# Minibinder design against a Rickettsia transposase

The target is a transposase from an unclassified Rickettsia, possibly a single domain of it.

Target sequence: MNYISIYLNFCLDKGDHLTIDESEELKEKVKILETVPGIGKCLATKLISFVPELGDKNYSSNELSAIVGIAPYARDSGNKQGRRFIRGGRKIPRDALYMAVLTGKNGFQYLKTLYNRLVNNFKPKKVAIVACMRKLLEVCHKLIQQKRCFII

Starting binder sequence: SEEEEDDLEFFQENIGKIQKLVAIILKDKKLAKKARKKMKKAEKEAKKNPKEADKIHIDAQREIAEKNPELKKIYDELMKEREERKKRRQ

Predicted complex (target, then binder):
Amino acid sequence: MNYISIYLNFCLDKGDHLTIDESEELKEKVKILETVPGIGKCLATKLISFVPELGDKNYSSNELSAIVGIAPYARDSGNKQGRRFIRGGRKIPRDALYMAVLTGKNGFQYLKTLYNRLVNNFKPKKVAIVACMRKLLEVCHKLIQQKRCFII
Amino acid sequence: SEEEEDDLEFFQENIGKIQKLVAIILKDKKLAKKARKKMKKAEKEAKKNPKEADKIHIDAQREIAEKNPELKKIYDELMKEREERKKRRQ
């Protein structure tokens, strides 16, 4: 795996739409996300690096879900042009969110409750996990915007 | 894998230099176009030849970095650190 190439390809594809954080800003964001149950330094770095929109007040949580490729109904929403830079979402941050939910949902009470409710209502486990991924992304987005750590 | 985790750790520890490298490339629109084409070609070739994937990526990166003295300096520092990490694992 060559992360320099993966990251350079990602940035070149975004072109003029990319805002690059300073090293200290990126470290601060990673530290914030590390406080979330299930998110370690590895997953936090993947999220911050490959979702630079995270914490940006110009993006709603629903828009980020569509960008990452975890929106519940967004097969092709053509109406959000310019913000759907990569069709089909972004694999790296999507996989990072998936792993974070699997590792940390029991330590994140809201996600545990959401997962159990959906499974108890006969939803497939993967549907329940993806719903948790959307909520986790929303929480990460708000924490970065507010520059505050996760509490419990 | 252990090798993937090491490469990600290298990326995390050097993200500041890597972002600076990217920023310099993006400021030069002519270079950015050439870099995009070269990196996409490298990605395709690396998928076809997984055993040589790392070399293919490095060769493409080096060709881009040689277009600008500041890029070359940053890239050489990154590759020196990467090689030192590899030696510590042997």

All structures here are computer models of target and binder together, and the outcomes are predictions drawn from them rather than measurements.

## Helix 1 and its neighbours

The mutant with E4W and L8W scores far below the starting design, which remains the baseline. In binder helix 1, Trp4 keeps Glu4's contact with target Met1 and adds a hydrogen bond to target Tyr3. Trp8, like the leucine before it, meets target Tyr3, Cys42 and Lys46. However, binder Phe11 loses target Thr45 and Ser49, and binder Gln12 loses target Lys41, suggesting that the bulky indoles prop the helix away from the surface.

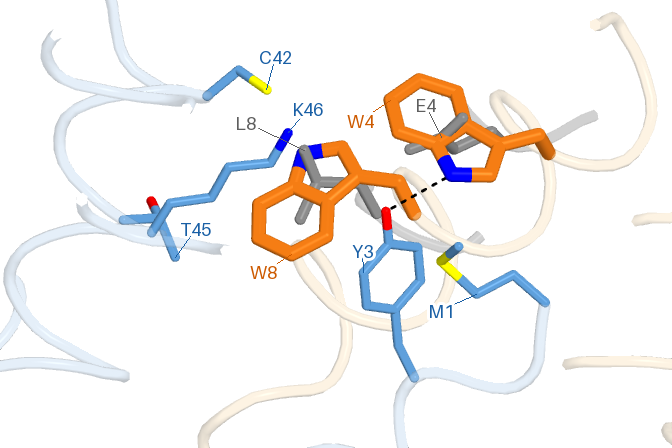
L8W and E4W beside target Met1, Tyr3, Cys42, Thr45 and Lys46, with old side chains gray, new ones orange and target residues blue. Dashes in these pictures mark polar contacts in a single prediction; the description keeps to bonds found in a majority of the models.

Combining F10I, I15M, K40P and Q61E is predicted to diminish binding. Binder Met15 adds target Thr45, but Ile10 only grazes target Ile4, which the phenylalanine covered. In helix 2, proline removes Lys40's salt bridge to target Asp13 and may distort the backbone. In helix 3, Glu61 keeps the glutamine's hydrogen bond to target Ser5 but not the one to Asn2. Any of these losses could contribute.

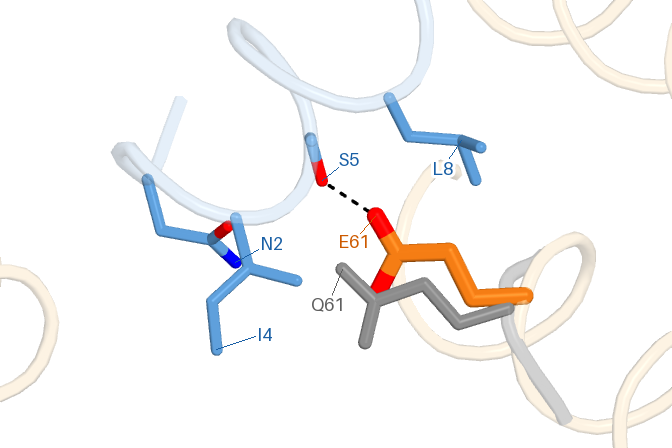
Q61E with target Asn2, Ile4, Ser5 and Leu8.

A mutant carrying D7K, G16F, Q19N and A32Y underperforms the baseline in silico. Binder Lys7 lacks the aspartate's hydrogen bond to the backbone of target Tyr3. The shorter Asn19 still hydrogen-bonds to target Tyr7 but no longer reaches Ile20 or Leu26. The new binder rings do find partners, Phe16 at target Ser23 and Tyr32 at target Leu12 and Gly15, though apparently without making up the difference.

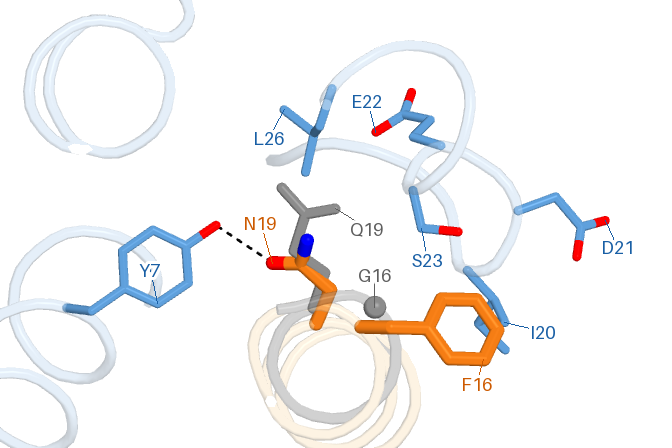
Q19N and G16F with target Tyr7, Ile20, Asp21, Glu22, Ser23 and Leu26.

With F11A and L26I, the binder is expected to be much weaker, and no reliable complex emerges. In the baseline, binder Phe11 nestles among target Tyr3, Tyr7, Thr45 and Ser49, while binder Leu26 touches target Leu12. Removing the well-surrounded ring seems the likelier cause, although the two changes are not separated.

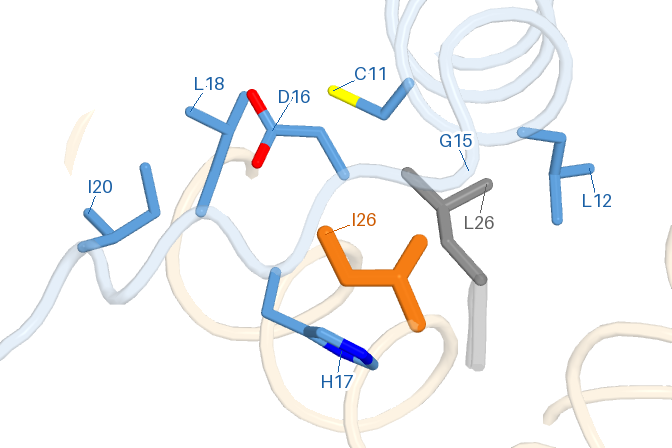
L26I with target Cys11, Leu12, Gly15, Asp16, His17, Leu18 and Ile20.

The F10L and Q19R mutant scores about level with the baseline and is not carried forward. Binder Arg19 keeps the glutamine's contacts with target Tyr7, Ile20 and Leu26 and adds a salt bridge to Asp21. Binder Leu10 largely lets go of target Ile4. Gain and loss may cancel, or both may matter little.

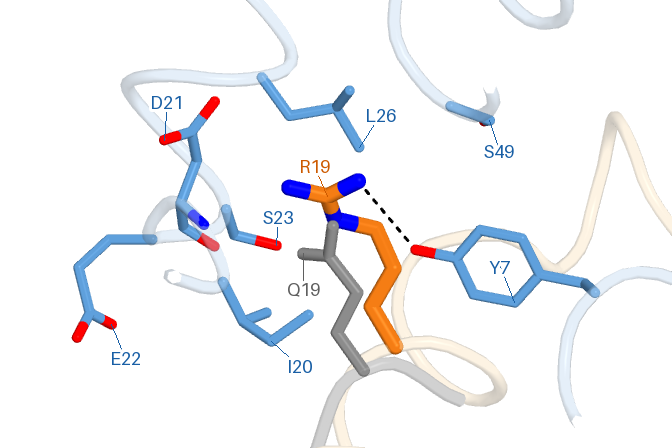
Q19R with target Tyr7, Ile20, Asp21, Glu22, Ser23, Leu26 and Ser49.

Pairing I15A with A32K yields a weaker predicted binder. Binder Ile15 rests against target Leu26, which alanine scarcely reaches, and Lys32 remains as peripheral to target Leu12 as the alanine it replaces. Binder Phe11 also loses target Thr45, so the smaller residue at 15 may leave helix 1 less well seated.

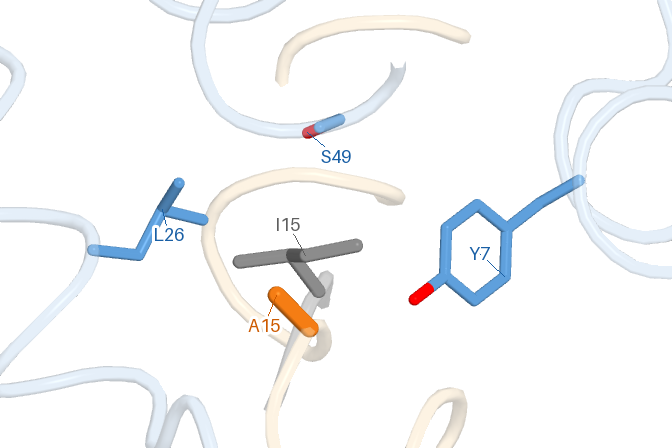
I15A with target Tyr7, Leu26 and Ser49.

## The patch around target Tyr3 and Thr45

Together, L8W, F11N, H57E and Q61A score far below the baseline, with no dependable binding mode. These changes enlarge binder Leu8 beside target Cys42 and replace the Phe11 ring with a small polar group. They also remove the helix 3 side chains that hydrogen-bond to target Ser5 and Asn2. With both regions disturbed, no single change can be blamed.

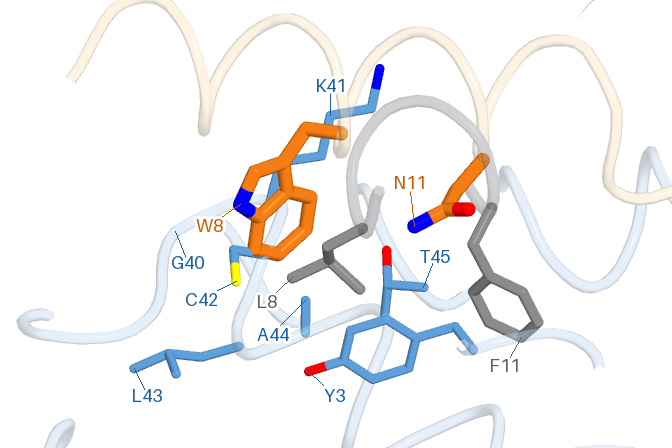
L8W and F11N, laid onto the earlier design's pose, with target Tyr3, Gly40, Lys41, Cys42, Leu43, Ala44 and Thr45.

The mutant with F11Y and Q12Y outperforms the baseline in silico and takes its place. Binder Tyr11 retains the phenylalanine's contacts and gains a hydrogen bond to target Ser49, a natural partner for its hydroxyl. Tyr12 gives up the glutamine's contact with target Cys42, keeps Lys41 and Thr45, and extends to Lys27 and Val30. A ring plausibly suits this surface of valine and long lysine stems. Binder Glu4 also gains a salt bridge to target Lys46, while binder Gln19 loses its hydrogen bond to target Tyr7. The two tyrosines' individual contributions are unknown.

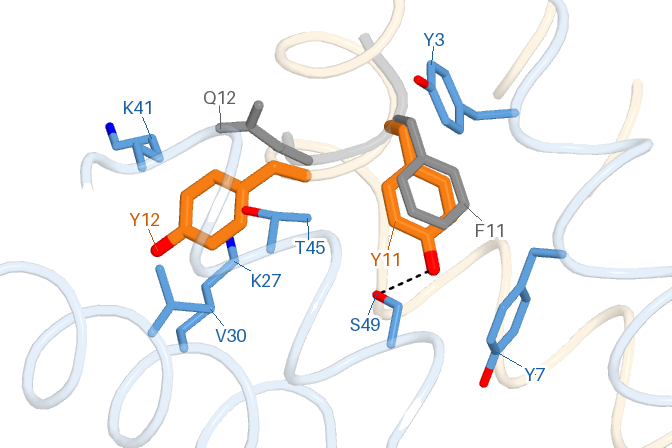
F11Y and Q12Y with target Tyr3, Tyr7, Lys27, Val30, Lys41, Thr45 and Ser49.

## Along the face of helix 1

On this new baseline, I15A plus V22S is predicted to diminish binding sharply. Binder Val22 lies against target Tyr7, Leu8 and Cys11, whereas serine keeps only Cys11. Neighbouring binder Ile25 and Leu26 lose target Leu8 and Leu12, respectively. Since Ala15 does contact target Leu26 in this model, the contacts point more toward a polar serine being ill suited to a hydrophobic patch.

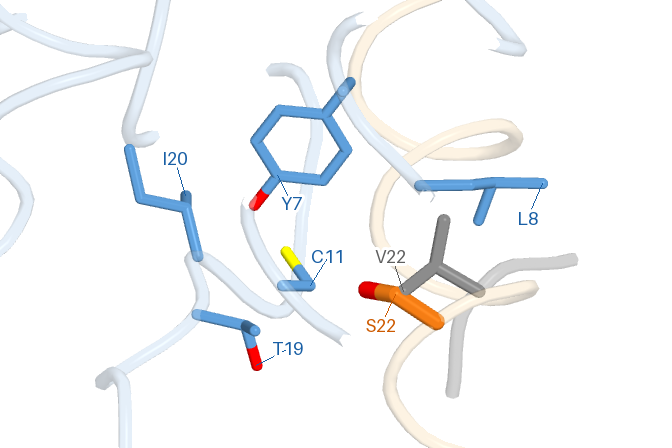
V22S with target Tyr7, Leu8, Cys11, Thr19 and Ile20.

The combination of E5D and L8F underperforms by a wide margin in silico. The shortened binder Asp5 falls away from target Cys42. Phe8 keeps the leucine's partners and adds target Thr45, but binder Glu4 loses its salt bridge to target Lys46, and binder Tyr11 loses some contact with target Ser49. As with tryptophan, a ring at position 8 may unsettle its neighbours.

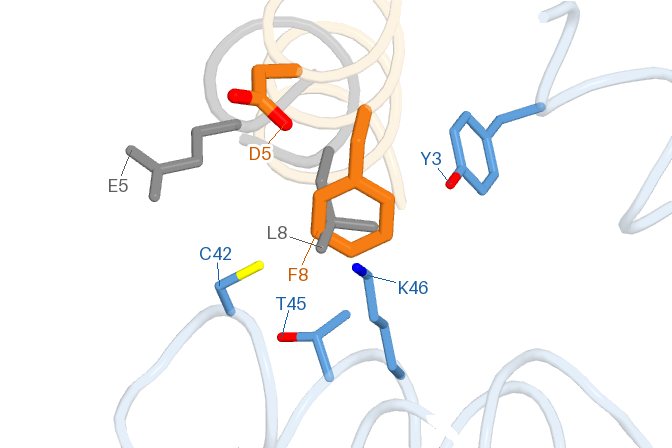
L8F and E5D with target Tyr3, Cys42, Thr45 and Lys46.

A mutant bearing E4R, Y12F, E13R and I58N is expected to be a far weaker binder. Its pose shifts: binder Phe12 sits by target Leu102 and Lys105, away from the tyrosine's site, and binder Leu8 leaves target Cys42 and Lys46. Arg4 cannot make the glutamate's salt bridge, and Arg13 finds no lasting partner, though Asn58 hydrogen-bonds to target Asn2. Reversing charges near target Lys27, Lys41 and Lys46 may repel helix 1.

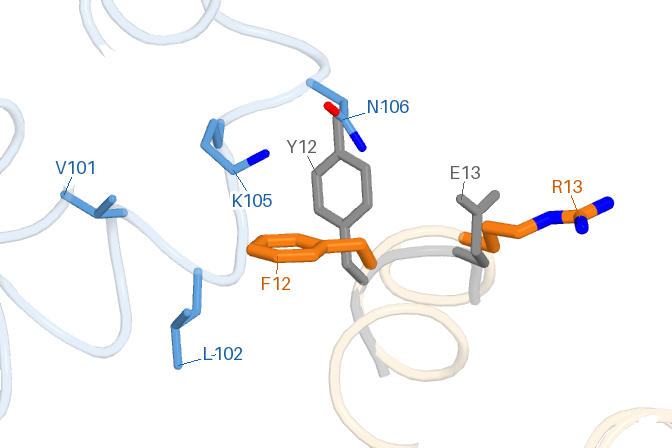
Y12F and E13R, with the old binder laid onto the new pose, beside target Val101, Leu102, Lys105 and Asn106.

The I18Y and V22I mutant scores below the baseline. Binder Ile18 spans target Ile4 and Tyr7, but tyrosine keeps only Ile4. Ile22 has the same partners as valine, so its extra carbon brings no evident gain. Farther along, binder Tyr12 loses target Thr45, perhaps because the added bulk nudges the helix.

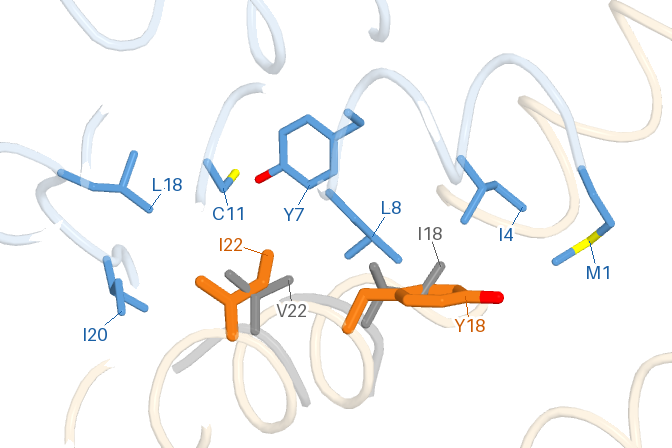
V22I and I18Y with target Met1, Ile4, Tyr7, Leu8, Cys11, Leu18 and Ile20.

## Target Leu26 and the target's N-terminal helix

Introducing I15V, Q19M, Q61F and I64L is predicted to boost binding, and this mutant becomes the baseline. Binder Val15 settles against target Ser23 and Leu26, which isoleucine only brushed in the preceding baseline. Met19 trades the glutamine's contacts at target Ile20 and Asp21 for Glu22, Ser23 and Leu26. In helix 3, Phe61 gives up hydrogen bonds to target Asn2 and Ser5 and instead covers Met1, Ile4, Ser5 and Leu8. Leu64 makes no consistent contact. Better burial of nonpolar surface is a plausible explanation, but the credit belongs to the set.

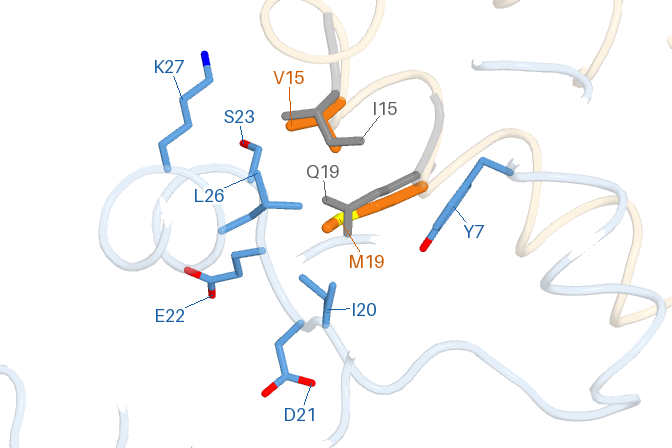
Q19M and I15V with target Tyr7, Ile20, Asp21, Glu22, Ser23, Leu26 and Lys27.

Changing helix 2 with A35L and R36N drops the score far below the baseline, and the binder cannot be placed reliably. Binder Arg36 lies along target Leu12 and forms a salt bridge with Asp13, which short, neutral asparagine cannot reproduce. Binder Ala35 only skims target Leu12, and leucine might crowd that spot or the binder's own core. Without a trustworthy pose, both explanations are tentative.

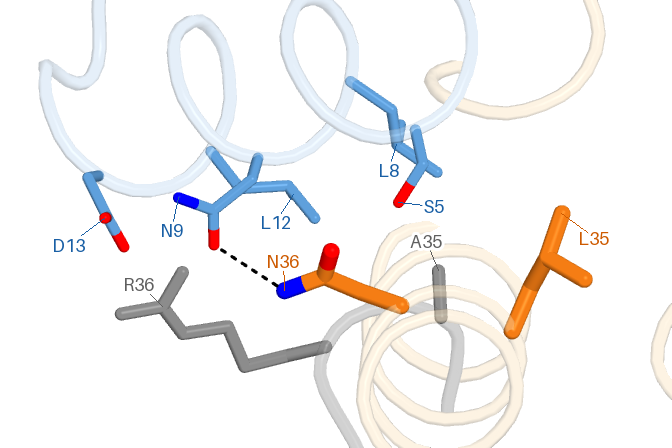
R36N and A35L with target Ser5, Leu8, Asn9, Leu12 and Asp13.

The L8V and I25T mutant is expected to bind much more weakly. Binder Val8 keeps target Tyr3, Cys42 and Thr45 but falls short of Lys46. Binder Thr25 loses the isoleucine's contact with target Leu8. Both changes shrink a nonpolar side chain, which probably loosens helix 1 at two separate points.

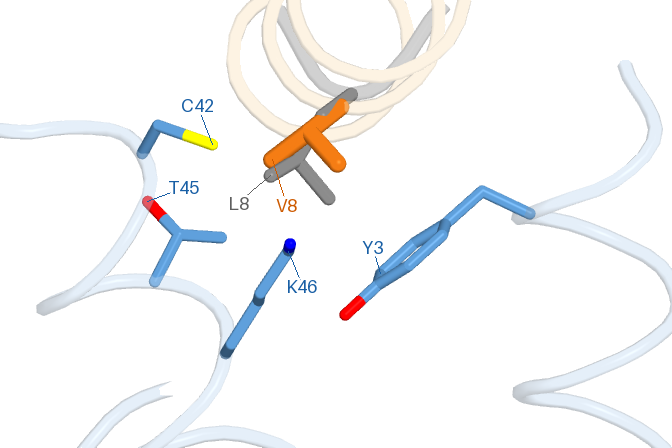
L8V with target Tyr3, Cys42, Thr45 and Lys46.

## What the target favors

The best design carries F11Y, Q12Y, I15V, Q19M, Q61F and I64L. It scores above the starting design, and its interface is modelled with confidence.

Final binder sequence: SEEEEDDLEFYYENVGKIMKLVAIILKDKKLAKKARKKMKKAEKEAKKNPKEADKIHIDAFRELAEKNPELKKIYDELMKEREERKKRRQ

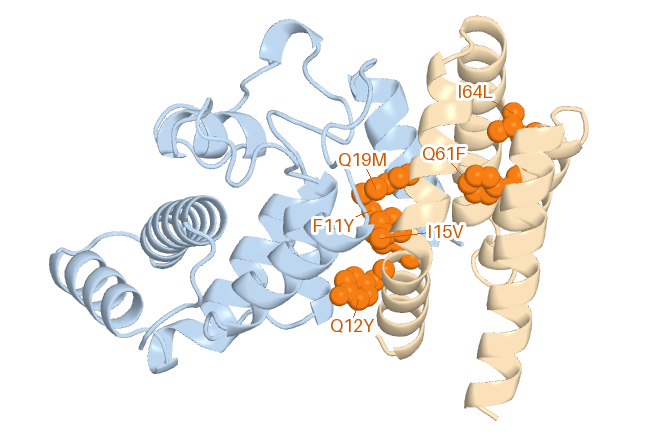
The whole final complex, with the target pale blue, the binder pale orange and side chains that differ from the start as orange spheres.

Every mutant combines changes, so preferences at single positions are inferences. The predictions favor a largely nonpolar face on binder helix 1. Position 11 suits an aromatic ring between target Tyr3 and Tyr7, with a hydroxyl for Ser49, and position 12 suits tyrosine near target Val30 and Lys41. Leucine fits position 8, where every mutant with a larger or smaller residue scores far lower. Binder Val15 and Met19 cover target Leu26, while binder Ile18, Val22, Ile25 and Phe61 cover the hydrophobic side of the target's N-terminal helix.

Around this core, the models favor acidic binder residues at 4 and 7, facing target Lys46 and the N-terminal backbone. They also retain binder Arg36 opposite target Asp13 and binder His57 beside target Asn2 and Ser5. They argue against rings at binder positions 8 or 18, small or polar replacements at 11, 22 or 25, and positive charge facing the target's lysines.